The starting design is a 66-residue helical minibinder that lies against the strands and neighboring loops of its target, a DUF1579 domain-containing protein.

Target sequence: MATNNISEPENDDALTSQNSSKPDPAMARLNVFVGKWNTEGVIKASPSGPADQLKAIDTYEWLPGGHFLIHHVDGHMGKEEVKAIEIIGYDASSQKYTTHSYDNQGNFSAYQANLIDRAWTILGKSERFTGMFSEDSNTLTGSWELSNDGKKWVHWMDIKLTKVI

Starting binder: MSDKARRAAEPYVEFFPPEARALFERALDEYERSGSANTPEFRRLLGQLGWPQRYTLRKLIRQLEQ

Structure prediction before any mutation:
């Protein structure tokens, strides 16, 4: 029915009060992830053990509505199976992506992330990921680092995702 | 926590902030006390660690079982 009061309908309209009808524009920037990726990771040798490796298939797809990107992990790290689901959204108040993941060991993790140009970064309390998409967006190359004081960061694992299509 | 477990953990925990190190060491203690990496207390402690520390803890437990 088009008899509503037209004097100021729009403003108070659903776009600002609901978010459920349209995702934050920042989410569309994550289209570069959508698809299937072969993932390889390398953990360097340490005094307590040999080097190790991650091999996985990572898939990213939109949850209907476009408010969230769903990331599936299916692989193994060394002899350990790694299966997880990660949900990526956007928090406009902090201007950061949010990630929430659940894995096959019953663990939950939450991080903040950002995409600036081609640089994808994930920050946790004592670990961080820093990576760069290639210009054609078919590879993401980066590394995880650890810190005991938030100031000095030590390399842990190199990661490369290569899009399969 | 046994001397064996402490020595096995030392190379890793020096990269952890004090809170994470404490949680990691308590989880190892629970594993050694219970013989299980799946008690409610172990999973509660594990859930307070980040992904790299959880991976490291499971790797150490596997080494200790050998």
């Amino acid at each position: 029915m088009a008899t509503n009061n037209i004097s100021e309908p729009e403003n108070d309209d659903a776009l600002t009060s609901q978010n459920s009808s349209k995702p934050d524009p920042a989410m569309a920037r994550l289209n570069v992830f959508v698809g299937k990726w072969n993932t390889e990771g390398v953990i360097k040798a340490s005094p307590s053990g040999p080097a190790d490796q991650l091999k996985a298939i990572d898939t990213y797809e939109w949850l209907p509505g476009g408010h969230f990107l769903i990331h599936h992990v299916d692989g193994h790290m060394g002899k350990e199976e790694v299966k997880a689901i990660e949900i990526i959204g956007y928090d406009a108040s902090s201007q950061k992506y949010t990630t929430h993941s659940y894995d096959n060991q019953g663990n939950f993790s939450a991080y903040q992330a950002n995409l600036i140009d081609r640089a994808w970064t994930i920050l946790g309390k004592s670990e961080r990921f820093t990576g760069m998409f290639s210009e054609d967006s078919n590879t993401l190359t980066g590394s995880w680092e650890l810190s005991n004081d938030g100031k000095k960061w030590v390399h842990w694992m190199d990661i490369k995702l290569t899009k399969v299509i | 926590m046994s001397d064996k477990a402490r020595r096995a953990a030392e190379p890793y925990v020096e990269f952890f902030p004090p809170e994470a190190r404490a949680l990691f060491e308590r989880a190892l203690d629970e594993y050694e006390r219970s013989g299980s990496a799946n008690t409610p207390e172990f999973r509660r402690l594990l859930g307070q660690l980040g992904w790299p520390q959880r991976y490291t803890l499971r790797k150490l437990i596997r080494q200790l079982e050998q």

The binder's fourth helix supplies most of the contact. Its Trp51, Pro52 and Tyr55 cover a largely hydrophobic patch that includes the target's Ile43, Met77, Trp144, Leu146 and Trp156. The first helix reaches the target loops carrying Ser48 and Asn148.

All the structures here, and every gain, loss or tie in binding, are computed rather than measured. Each step mutates the parent sequence, meaning the best design so far.

The first variant assessed is K59L, and its predicted binding is on par with the parent's. The binder's Lys59 only grazes target Pro50, whereas leucine rests against it. That added contact brings no clear benefit, so lysine stays.

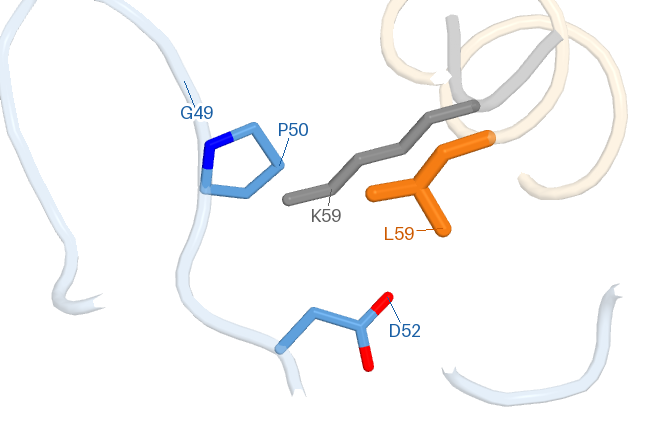
K59L beside target Gly49, Pro50 and Asp52, with the old side chain in gray, the new one in orange and target residues in blue. The close-ups each come from a single predicted structure, whose polar contacts are dashed; the description keeps to bonds found in a majority of the models.

The variant combining Y12M, F15L and W51F behaves as an improved binder in the predictions. In the first helix, position 12 trades a hydrogen bond to target Ser48 for methionine packing against Leu146 and Trp156. Leu15 keeps the contacts with target Val154 and Asn148 and adds Leu146. In the fourth helix, Phe51 holds on to target Met77 and Trp156 but leaves Trp144 and Met157.

Elsewhere, binder Arg54 gains a salt bridge to target Asp103, while hydrogen bonds to target Ser109 and Ser126 disappear. Better hydrophobic coverage around Leu146 may explain the gain, though no single mutation can take the credit. All three join the parent sequence.

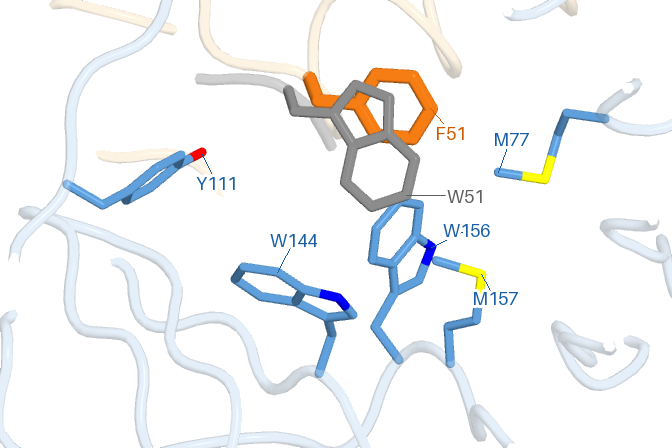
W51F among target Met77, Tyr111, Trp144, Trp156 and Met157.

For E14P with R62L, the modelled affinity seems lower than the parent's. Binder Glu14 had a backbone hydrogen bond to target Asn148, and Arg62 a salt bridge to target Glu80. The variant cannot be placed reliably on the target, but proline may distort the first helix, and leucine has no charge to offer Glu80.

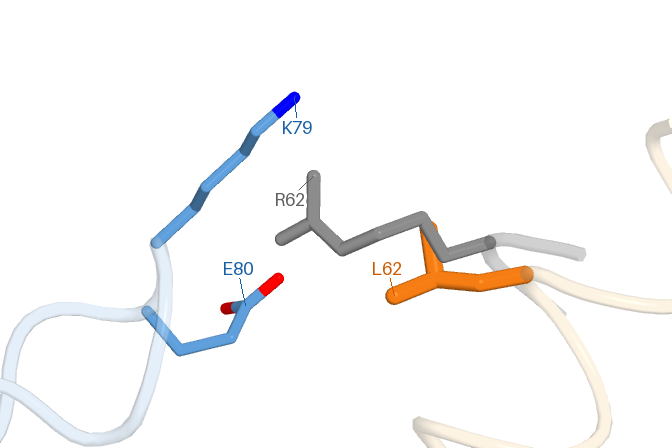
R62L near target Lys79 and Glu80.

With G47S, predicted binding holds steady. Gly47, in the binder's third helix, just brushes target Asn107, and serine finds no lasting partner. Binder Arg62 picks up contact with target Lys79 while Arg54 loses its salt bridge. The position looks peripheral, and glycine is retained.

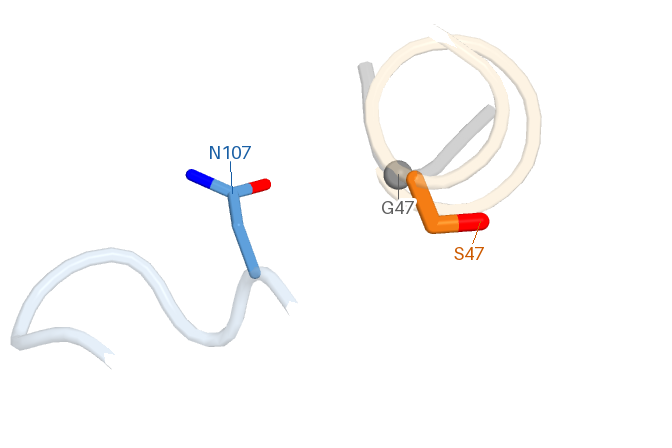
G47S next to target Asn107.

If M12K and R62D go ahead, the parent is expected to be the better binder by far. No trustworthy placement emerges, so the old contacts are the only guide. Lysine would bring a charge to where Met12 meets the target's hydrophobic Leu146 and Trp156, and aspartate would face target Glu80 with a like charge.

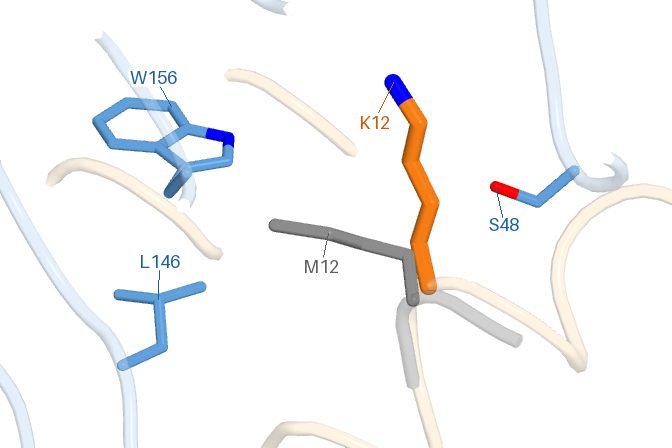
M12K with target Ser48, Leu146 and Trp156.

A quick look at Y55N with R58H: the pair seems to hurt predicted binding badly. In the parent, Tyr55 lies against target Ile43, Met77 and Trp156 and hydrogen-bonds to target Asp52, while Arg58 bonds to target Gln105. The variant's position is uncertain, but both replacements are shorter and may fail to reach those partners.

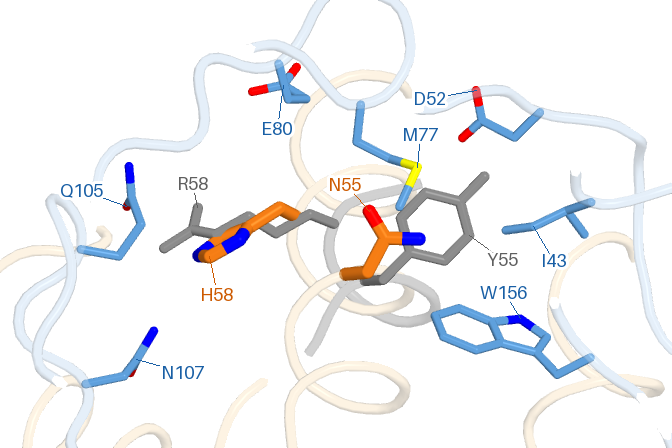
Y55N and R58H with target Ile43, Asp52, Met77, Glu80, Gln105, Asn107 and Trp156.

Next to be assessed is the combination of E14K, P52A and Q53S, and its computed binding is weaker than the parent's. Binder Pro52 had nestled against target Glu127, Leu146 and Trp156, Gln53 had skimmed Ser126, and Glu14 had bonded to Asn148 through its backbone. The charge reversal at 14 is one possible cause, but there is no dependable structure and the three effects cannot be separated.

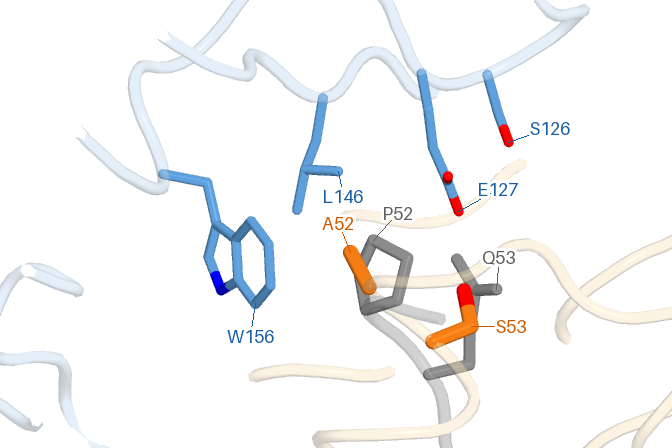
P52A and Q53S beside target Ser126, Glu127, Leu146 and Trp156.

Variant Y55R behaves as a severely compromised binder in the modelling, with no clear way to sit on the target. This time the loss belongs to one mutation. Arginine is long and can form hydrogen bonds, so what it probably lacks is tyrosine's aromatic ring to cover target Ile43, Met77 and Trp156.

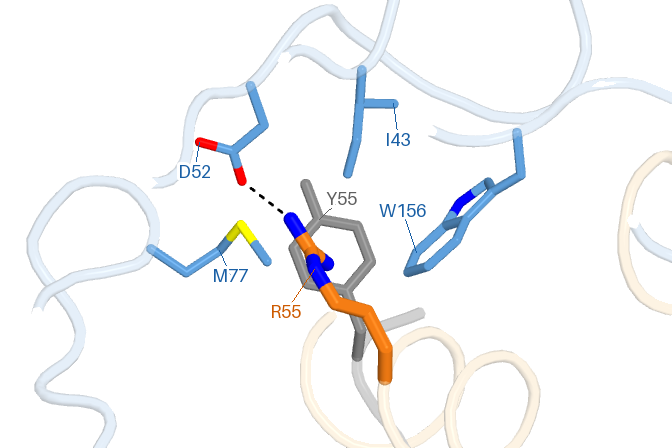
Y55R among target Ile43, Asp52, Met77 and Trp156.

The L15K variant's predicted affinity appears far lower than the parent's. Binder Leu15 sits against target Leu146 and Val154. The new contacts cannot be read with confidence, but pressing a charged amine onto those nonpolar side chains is likely to be costly.

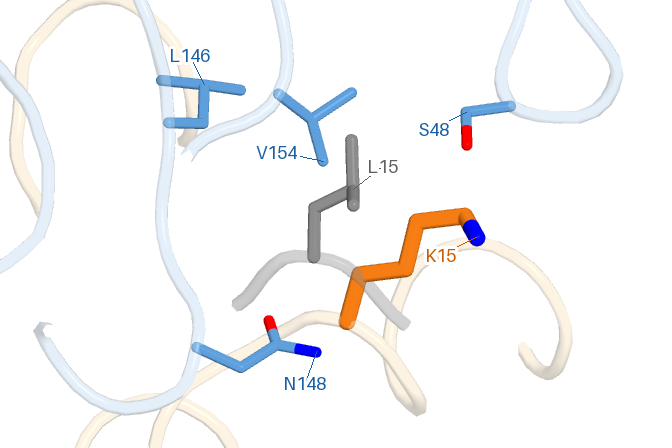
L15K near target Ser48, Leu146, Asn148 and Val154.

With E14G, E19Q and K59N, computed binding weakens. Gly14 keeps the backbone bond to target Asn148, and position 19 has no stable contact before or after. Asn59 loses the hydrogen bond that lysine makes in this parent to the backbone of target Pro50, and binder Arg58 loses its bond to Gln105. These losses, perhaps along with glycine loosening the helix, seem to outweigh new packing against target Pro47 and Ser48.

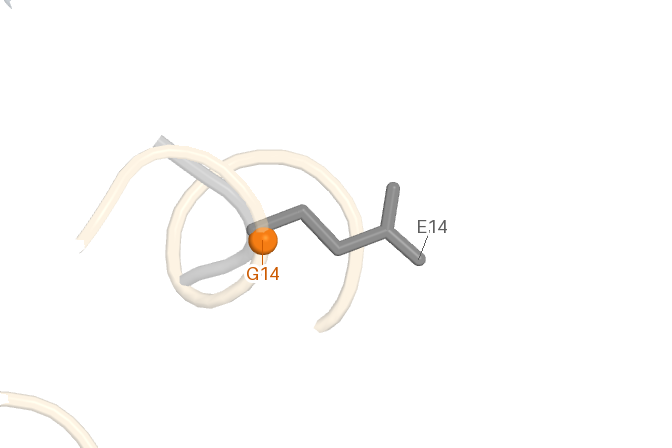
E14G, with no target residue close enough to draw.

If G50I, P52F and R58S go ahead, the parent is predicted to remain much the stronger binder. Binder Gly50 and Pro52 both lie near target Glu127, where two bulky replacements could crowd the interface. Serine is also probably too short to keep Arg58's bond to target Gln105. No reliable structure is available to check either idea.

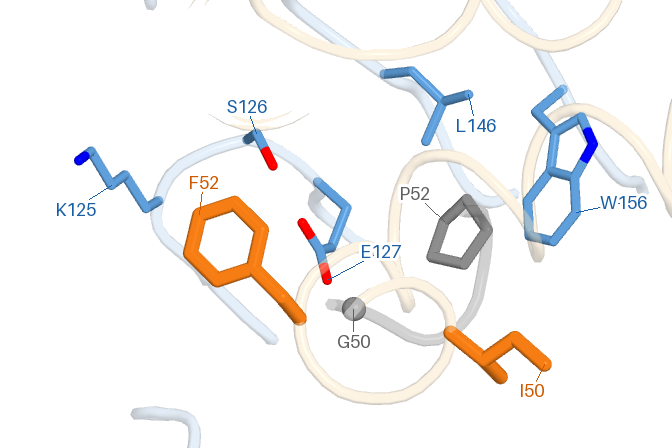
P52F and G50I laid onto the parent's pose, with target Lys125, Ser126, Glu127, Leu146 and Trp156.

A quick look at P52A alone: it seems to help predicted binding. Alanine keeps proline's packing against target Leu146 and Trp156 and adds a backbone hydrogen bond to Glu127, plausibly because it has the backbone NH that proline lacks. Binder Phe51 also bonds to Glu127, and Gln53 and Arg54 regain their bonds to target Ser126 and Ser109, although the Asp103 salt bridge and Gln105 hydrogen bond go.

P52A enters the parent sequence. Its earlier setback alongside E14K and Q53S shows how companions can mask a useful mutation.

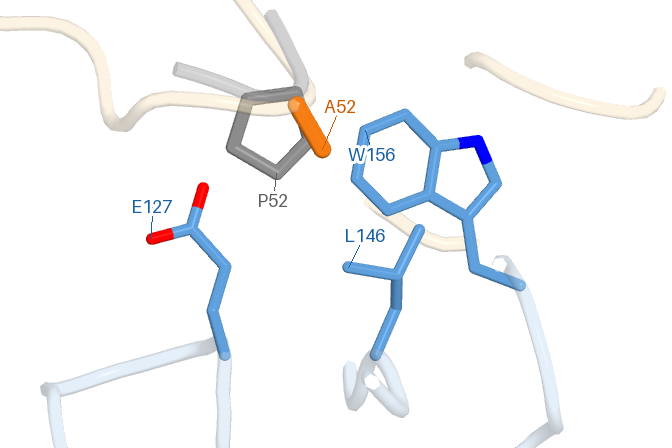
P52A against target Glu127, Leu146 and Trp156.

This step assesses M12V, P17L and A52I together, and their modelled binding is weaker than the new parent's. Valine hardly reaches target Leu146 and Trp156, which Met12 had covered. Ile52 still packs but loses the backbone bond to target Glu127, and binder Arg58 loses a salt bridge to Glu80. Gains such as Leu17 touching target Lys125 apparently do not compensate.

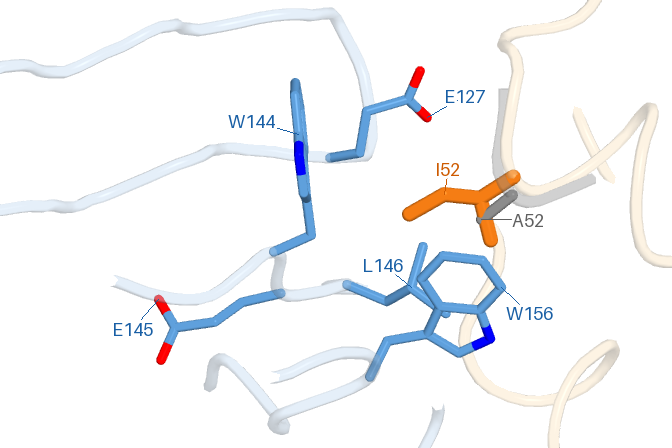
A52I with target Glu127, Trp144, Glu145, Leu146 and Trp156.

The variant carrying E14S and F16Y behaves as a much poorer binder in the predictions, and its placement is unresolved. In the parent, Glu14 bonds to target Asn148 through its backbone, which serine could also do, and Phe16 makes only glancing contact there. These contacts do not explain so large a drop.

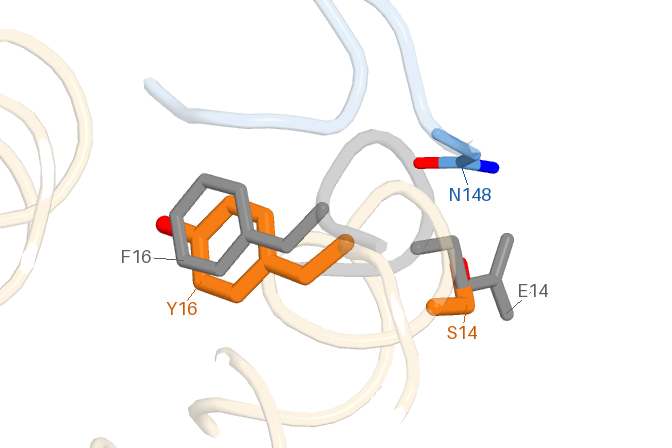
E14S and F16Y near target Asn148.

The T56E variant's computed affinity appears higher than the parent's. Binder Thr56 had no consistent partner, but the longer glutamate hydrogen-bonds to target Ser46, Ser48 and Trp156. A carboxylate suits the two hydroxyls and the indole NH, which likely explains the gain. Met12 shifts from target Leu146 and Trp156 to Pro47, Leu15 loses its backbone bond to Asn148, and Phe51 gains contact with Trp144. T56E is carried forward.

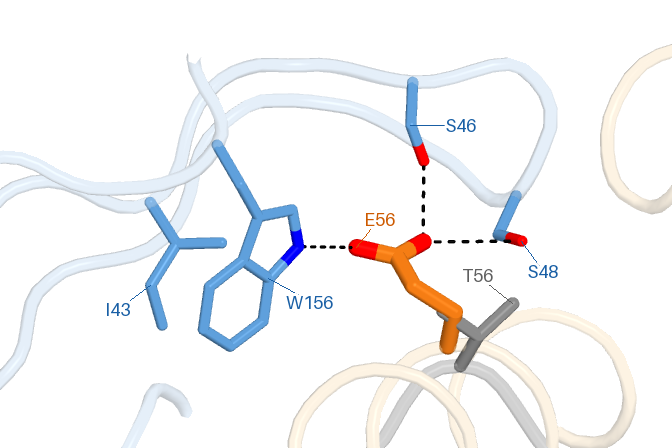
T56E among target Ile43, Ser46, Ser48 and Trp156.

With P18R and Q63K, predicted binding improves. Both original residues only skirted the target's loops. Arg18 now makes a backbone hydrogen bond with target Asn148 and a salt bridge with Asp149, while Lys63 bonds to the backbone of target Pro47 and leans on Ser48. A few earlier contacts with Asn148 and Glu127 give way. Either long, positive side chain could be responsible, and both are kept.

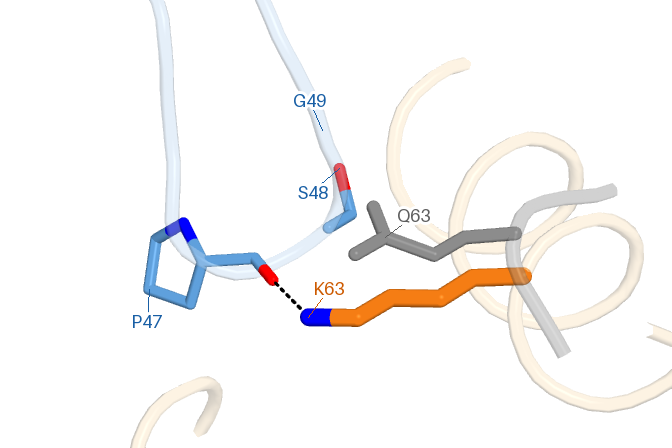
Q63K beside target Pro47, Ser48 and Gly49.

The best design overall carries Y12M, F15L, P18R, W51F, P52A, T56E and Q63K. It has a confidently modelled interface and is predicted to bind far better than the start.

Final binder: MSDKARRAAEPMVELFPREARALFERALDEYERSGSANTPEFRRLLGQLGFAQRYELRKLIRKLEQ

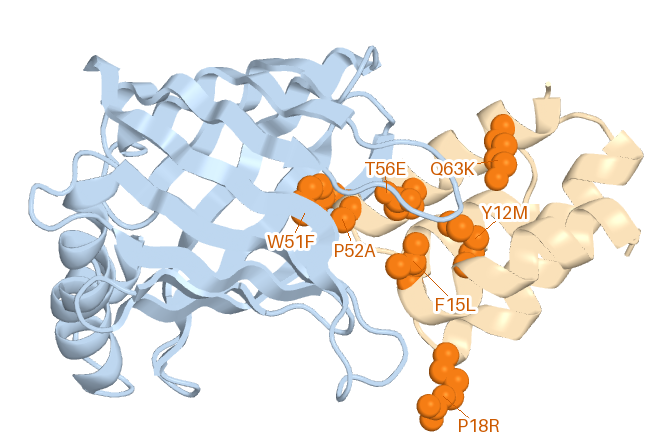
The whole final complex, with the target in pale blue, the binder in pale orange and side chains that differ from the start as orange spheres.

For this target, the predictions favor a hydrophobic center surrounded by well-matched polar contacts. The center uses binder Tyr55 over target Ile43, Met77 and Trp156, an aromatic ring at 51 against Trp144 and Trp156, and a nonpolar residue at 15 against Leu146 and Val154. Alanine at 52 leaves the backbone free to bond with target Glu127, and glutamate at 56 engages Ser46, Ser48 and Trp156. Around the edge, the favored design has methionine at 12 and positive residues at 18, 58, 59, 62 and 63, which meet target Asp149, Glu80, Asp52 and loop backbone.

The clearest things to avoid are arginine at 55 and lysine at 15, both of which bring charge to hydrophobic contacts. More tentatively, since the mutations came in groups, the predictions also disfavor bulky residues at 50 and 52, replacing Glu14, and giving up the arginines at 58 and 62.